Design review of a helical minibinder for Streptomyces FhaA

Target, the FHA domain-containing protein FhaA, possibly a single domain of it: MPSAPPPGRPGGYGYPQPAGGQQPPAAPAPGGRTRHWIEINGTRHQISHATLVLGRSTEADVRIDDPGVSRRHCEIRTGTPSTIQDLGSTNGIVVDGQHTTRATLRDGSRIVVGSTTVIYRQAEG

Starting binder, 63 residues: NPSEAEINAYYTRMKGNIKREYKEAKESGEASQKELNEIANAYKTAKRQQKRELREYYRRQAQ

Backbone model:
């Protein structure tokens, strides 16, 4: 039996879709810096430091108002490649349809925490 | 579509975890009132979500 999906909503695991846009990547911008951000419900949250903590707590870098999300749920660390790590959350994380405690991220990676879908994005410039 | 038992099990666990979070934050003496209020609100939200999902479950059963 494969590992069960994380215990998210009843009757639903996070319903991540395979990451993998069919659109060509944007042309690199001058400057050479990779930009990193996440999208939650259409809202962008820039990742301005090496790490970003997602959670329900007022002390998380990005607060997610979802009772199925732990106060400090997971952490995104930017790099080559960027990664995500579960911080001991109650309900775990699902990345691109896979329940895991750690994963690499690429542009368009889908992360499900509780009932919330988070899209990781990166682009040059 | 989840069964009634699956809905109740999910929310019982979620609410229990939130109650534990509240107790631990309050007993630590380090949580701000804003953080304590957030945890209490999360509990209320979980209760409301459970009630809503149970109502929808029963609506589907009546169809």
């Amino acid at each position: 039996m494969p590992s069960a999906p994380p215990p998210g909503r009843p009757g639903g695991y996070g319903y991540p879709q395979p990451a993998g846009g069919q659109q060509p990547p944007a042309a690199p911008a001058p400057g050479g810096r990779t930009r990193h951000w996440i999208e939650i419900n259409g809202t962008r949250h820039q990742i301005s430091h090496a790490t970003l903590v997602l959670g329900r707590s007022t002390e998380a870098d990005v607060r997610i108002d979802d009772p199925g999300v732990s106060r400090r749920h997971c952490e995104i660390r930017t790099g080559t490649p960027s990664t995500i790590q579960d911080l001991g959350s109650t309900n775990g994380i699902v990345v691109d349809g896979q329940h895991t405690t750690r994963a690499t991220l690429r542009d368009g990676s889908r992360i499900v925490v509780g009932s919330t879908t988070v899209i990781y994005r990166q682009a040059e410039g | 579509n989840p069964s009634e038992a699956e809905i109740n099990a999910y929310y019982t666990r979620m609410k229990g975890n939130i109650k534990r979070e509240y107790k631990e934050a309050k007993e630590s003496g380090e949580a701000s009132q804003k953080e304590l209020n957030e945890i209490a609100n999360a509990y209320k939200t979980a209760k409301r979500q459970q009630k809503r999902e149970l109502r929808e479950y029963y609506r589907r059963q009546a169809q």

The site consisted mostly of target loops, with charged and polar residues (R56, S57, T58, R71) near a proline-glycine pair (P67, G68). In the starting model, binder E21 and E38 formed salt bridges with target R56, while binder E35 paired with target R71 and hydrogen-bonded to target S57 and T58. Binder M14 in helix 1 and A42, T45, A46 and Q49 in helix 2 surrounded target P67. Binder P2, Y10 and E53 reached the target's N-terminal stretch.

All structures and binding effects here were computed, not measured. Each step made replacements in the best binder so far, called the reference, and was compared with it.

Step 1. With R20Q, K34E and T45S, predicted binding was stronger. Position 20 in helix 1 had no lasting contact with the target in either form. In helix 2, E34 lay against target T58 as the lysine had, and S45 kept the threonine's contact with target P67. Less positive charge may have suited an arginine-bearing site, but the contacts offered no explanation and no single replacement could be credited. All three were carried forward.

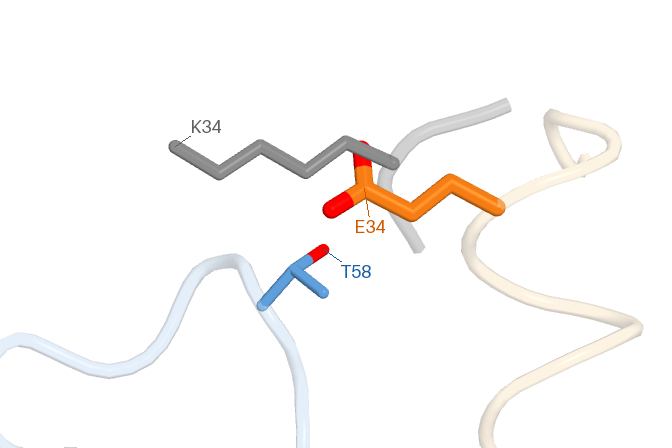
K34E beside target T58, with the old side chain gray, the new one orange and target residues blue. Throughout, dashed lines are the polar contacts of just the one model drawn; the text counts only contacts that most of the models share.

Step 2. Y10D, Q49Y and R52Q together were predicted to impair binding severely. In the reference, Y10 in helix 1 only grazed target N91, Q49 rested on target P67, and R52 made no steady contact. The variant could not be placed reliably, so it was unclear whether the lost ring at 10, the added bulk at 49 or the lost charge at 52 was responsible. The reference stayed.

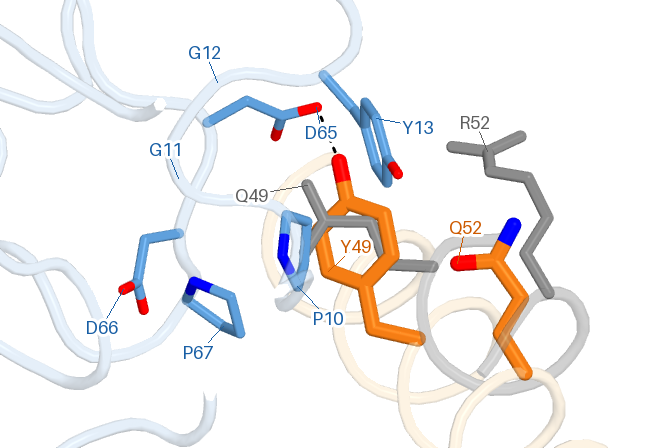
Q49Y and R52Q with target P10 to Y13 and D65 to P67.

Step 3. A42D alone made the modelled interaction much weaker. The alanine, in helix 2, had fitted against target R56 and P67, and the variant had no dependable binding geometry. Aspartate can pair with arginine, but it is larger than alanine and costly to shield from water, which this arrangement may not have accommodated. It was not kept.

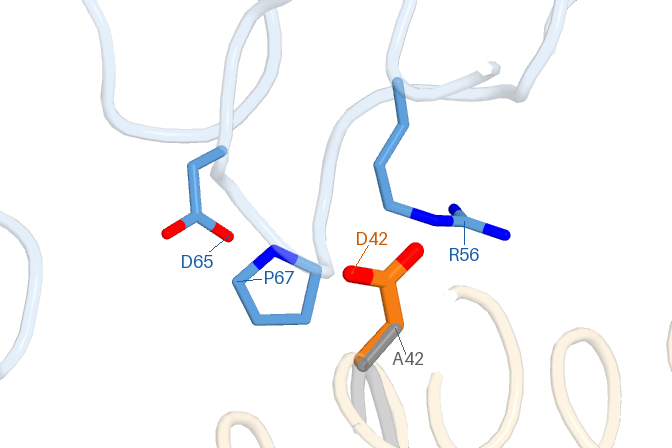
A42D laid onto the earlier pose, with target R56, D65 and P67.

Step 4. M14S was favored by the calculation. The methionine in helix 1 had covered target P67 and G68, whereas the serine touched only P67. The binder shifted, and its Y10 gained hydrogen bonds to target D66 and the G68 backbone, along with packing against target G114. Binder E34 left target T58, and binder E38 left target R56. The shorter side chain probably made room for helix 1 to settle against these loops. This variant became the reference.

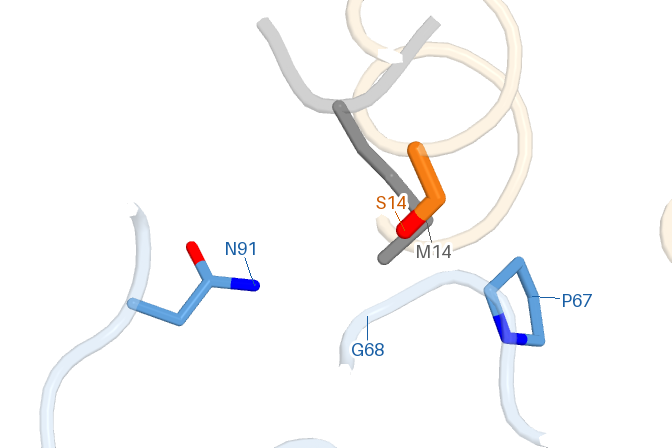
M14S with target P67, G68 and N91.

Step 5. Y10L was predicted to improve binding. The tyrosine had hydrogen-bonded to target D66 and the backbones of G68 and S115. Leucine has no hydroxyl to do so, and instead sat against target N91 and G114. In the shifted pose, binder R13 and S14 hydrogen-bonded to target N91, and binder N17 to target T90. Those gains apparently outweighed the losses, which included binder Y11 and S14 leaving target P67 and binder E38 releasing the target T58 backbone. L10 was carried forward.

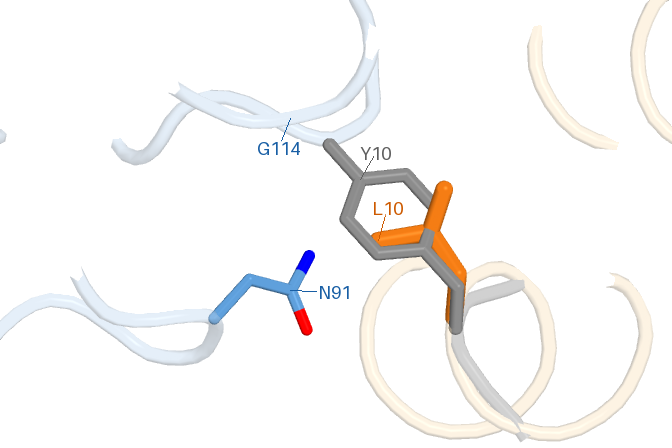
Y10L with target N91 and G114, the old binder laid onto the new pose.

Step 6. A42D, now alongside S14 and L10, left predicted binding far weaker. The aspartate kept the alanine's contact with target R56 and added a salt bridge to it. However, the pose moved, binder E38 lost its own bridge to R56, and binder L10 came away from target G114. The new ion pair seemed to displace an existing one, at a cost elsewhere. The reference was unchanged.

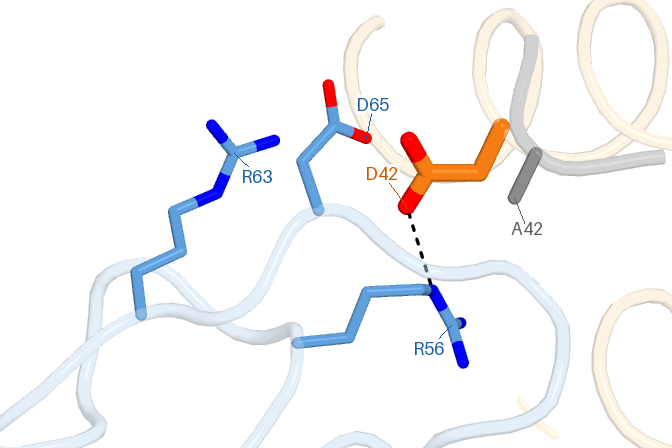
A42D with target R56, R63 and D65.

Step 7. I18K was strongly disfavored by the calculation. The isoleucine in helix 1 had lain against target P67, and with lysine the model found no convincing placement. A likely reason was that a nonpolar partner for the proline ring had given way to a positive charge near the target's arginines. I18 was retained.

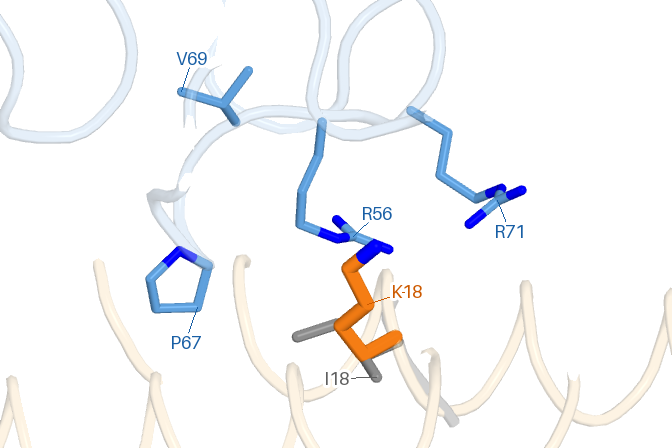
I18K laid onto the earlier pose, with target R56, P67, V69 and R71.

Step 8. When E21Y, I39W and Q49M were combined, the modelled interaction got much weaker. E21 in helix 1 had bridged to target R56 and touched R71, I39 in helix 2 had leaned on target R71, and Q49 on target P67. No reliable complex emerged. Lost charge pairing and crowding by the large rings were both plausible causes, but this step could not separate them. The set was dropped.

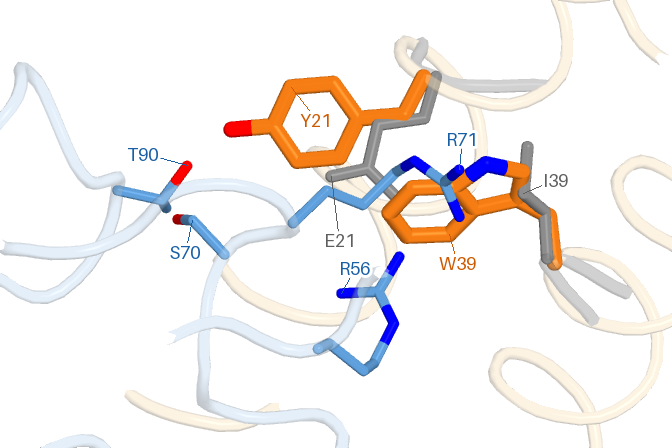
E21Y and I39W laid onto the earlier pose, with target R56, S70, R71 and T90.

Step 9. R13T, N17H and A46L sharply weakened predicted binding. R13 and N17 had supplied helix 1's hydrogen bonds to target N91 and T90, and A46 in helix 2 had sat against target P67. The variant's position was uncertain. Threonine may have been too short, histidine differently oriented or leucine too large. None was adopted.

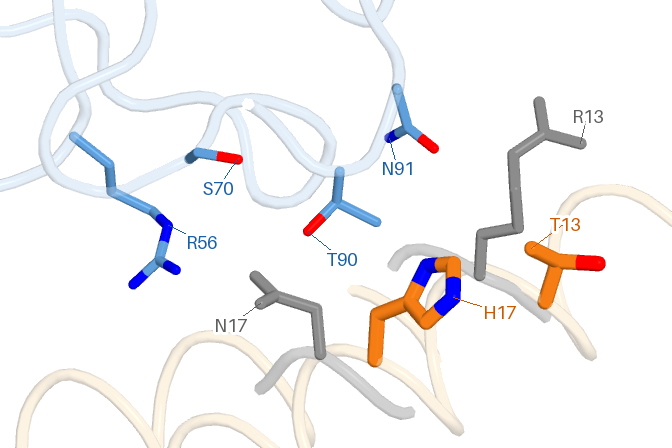
N17H and R13T with target R56, S70, T90 and N91.

Step 10. The combination A42D, Q49M and E53R was predicted to impair binding greatly. D42 again bridged to target R56 while binder E38 lost that pairing, and it also lay near the like-charged target D65. M49 kept the contact with target P67, and position 53 only brushed target S115 before and after. The resemblance to step 6 suggested the aspartate as the main cause. The reference stood.

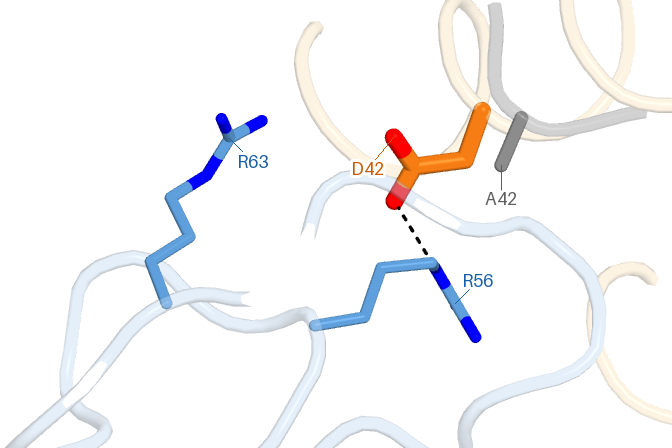
A42D with target R56 and R63.

Step 11. After L10F, N17H and A46G, predicted binding was much weaker. The original residues had contacted target N91 and G114, T90, and P67, respectively, and no trustworthy pose remained. Glycine removes a packing methyl group and tends to destabilize a helix, although the changes in helix 1 could equally have been responsible. The variant was set aside.

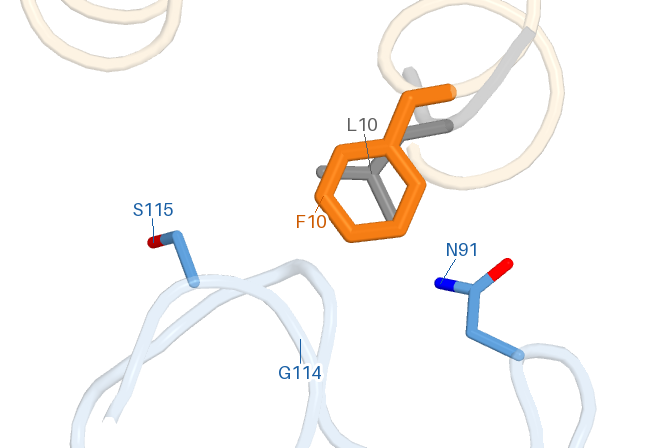
L10F laid onto the earlier pose, with target N91, G114 and S115.

Step 12. I18T, E38R and A42Y were heavily disfavored by the calculation. I18 had touched target P67, E38 had paired with both target R56 and R71, and A42 had fitted against target R56. The model could not settle on a complex. Reversing the charge at 38 probably turned attraction into repulsion, though the more polar threonine and bulky tyrosine may also have contributed. Nothing was carried forward.

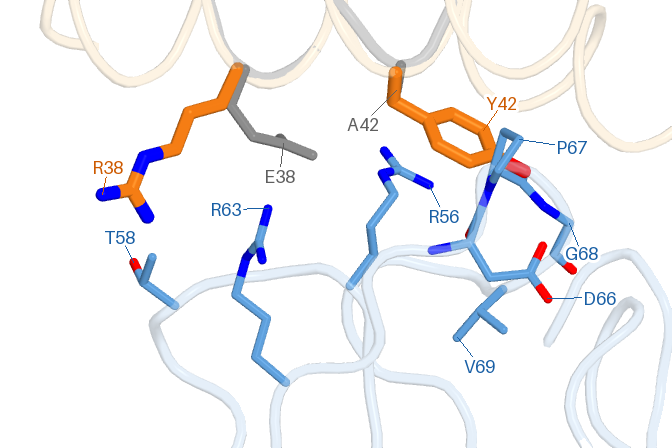
A42Y and E38R laid onto the earlier pose, with target R56, T58, R63 and D66 to V69.

Step 13. With L10Y, S14W and Q49M, the modelled interaction became far weaker. The reference had L10 against target N91 and G114, S14 hydrogen-bonded to target N91, and Q49 on target P67. The variant lacked a credible placement. Since shrinking position 14 had helped in step 4, crowding by tryptophan was the leading suspect, although it was not tested alone. The reference was kept.

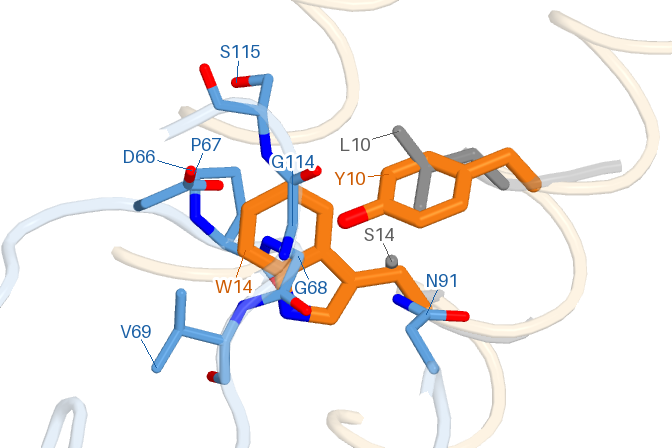
L10Y and S14W laid onto the earlier pose, with target D66 to V69, N91, G114 and S115.

Step 14. Q49M by itself left predicted binding about the same. Methionine rested on target P67 as glutamine had, so either long, flexible side chain seemed adequate. This made Q49M an unlikely sole cause of the losses in steps 8, 10 and 13. Q49 stayed.

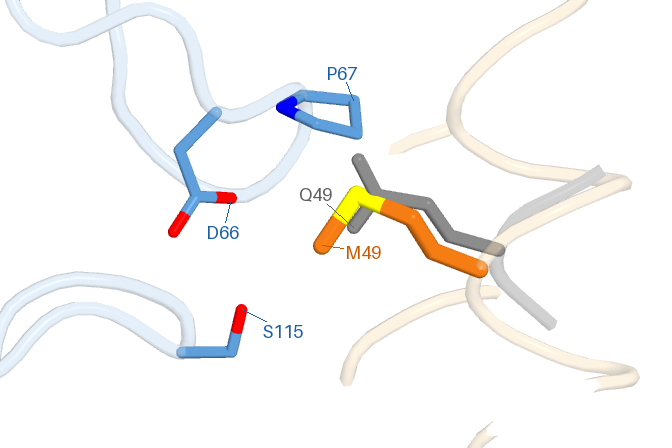
Q49M with target D66, P67 and S115.

Step 15. N1Q made no appreciable difference to the modelled interaction. Neither amide, at the binder's N-terminal tip, engaged the target consistently. The reference kept N1.

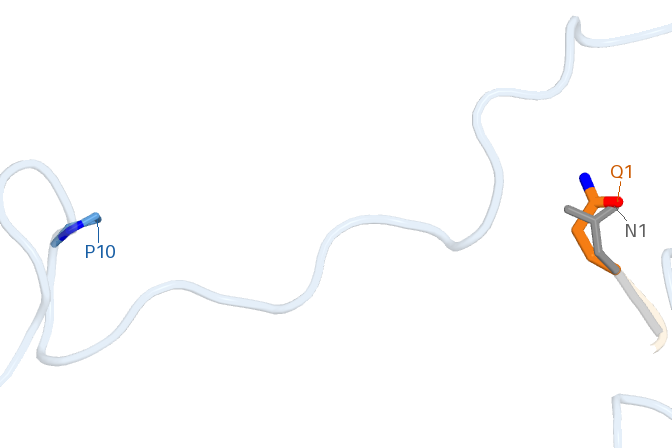
N1Q with target P10.

Step 16. L10Y, E35T and A42D together made predicted binding stronger. The pose shifted, and Y10 recovered its hydrogen bonds to target D66 and the G68 and S115 backbones. E35 in helix 2 had bridged to target R71, which T35 only skimmed, while D42 added a salt bridge to target R56. Binder Y11 and S14 returned to target P67 and binder I18 reached target R56, as binder S14 and N17 let go of target N91 and T90.

Tyrosine at 10 had lost to leucine in step 5, and D42 had been disfavored in every earlier setting, so the gain appeared to depend on context. Removing the acid at 35 may have left target R71 to binder E38 and R56 to binder D42, but E35T was never isolated. All three entered the reference.

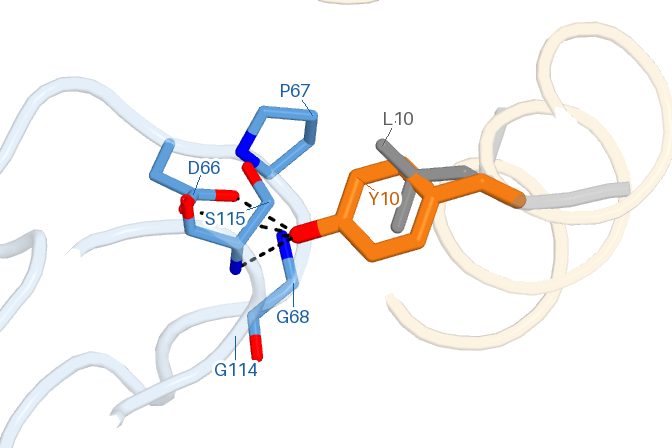
L10Y with target D66, P67, G68, G114 and S115, the old binder laid onto the new pose.

Step 17. E21L was predicted to impair binding drastically. The glutamate in helix 1 had formed a salt bridge with target R56, which leucine cannot make, and the variant had no well-defined pose. The arginine apparently needed this partner even with binder D42 present, consistent with the loss that accompanied E21Y in step 8. E21 was retained.

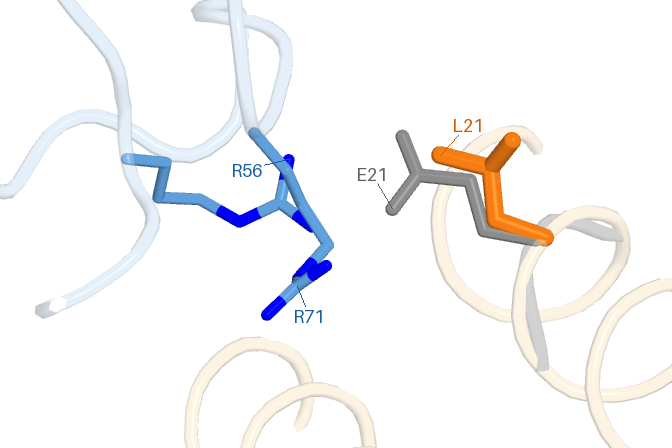
E21L laid onto the earlier pose, with target R56 and R71.

The best design overall came from step 16 and carried M14S, R20Q, K34E, E35T, A42D and T45S. Its predicted binding was far stronger than the starting binder's, and its interface was modelled with confidence.

Final binder: NPSEAEINAYYTRSKGNIKQEYKEAKESGEASQETLNEIANDYKSAKRQQKRELREYYRRQAQ

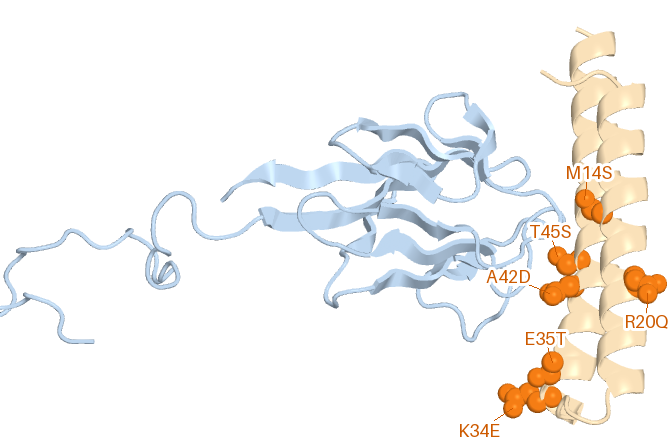
The final complex, with the target pale blue, the binder pale orange and side chains that differ from the start as orange spheres.

The predictions favored well-placed acids facing the target's arginines. Binder E21 and D42 paired with target R56, while binder E38 paired with target R71 and hydrogen-bonded to target S57 and T58, the role E35 had held at the start. Binder I39 added nonpolar contact with that same R71. Around target P67, the favored arrangement had a small residue at binder position 14 and a hydrophobic one at 18, supported by Y11 and A46. Binder Y10 linked target D66, G68, G114 and S115, although leucine was preferred there in another setting. Binder R13 and Q49 added hydrogen bonds to target N91 and D65, and position 49 had earlier tolerated methionine.

The calculation most clearly disfavored leucine in place of the acid at binder position 21, lysine at 18, and aspartate at 42 without the accompanying changes at 10 and 35. Large rings at 14, 39 or 42 and a positive charge at 38 also looked worth avoiding, though they were tried only in combinations.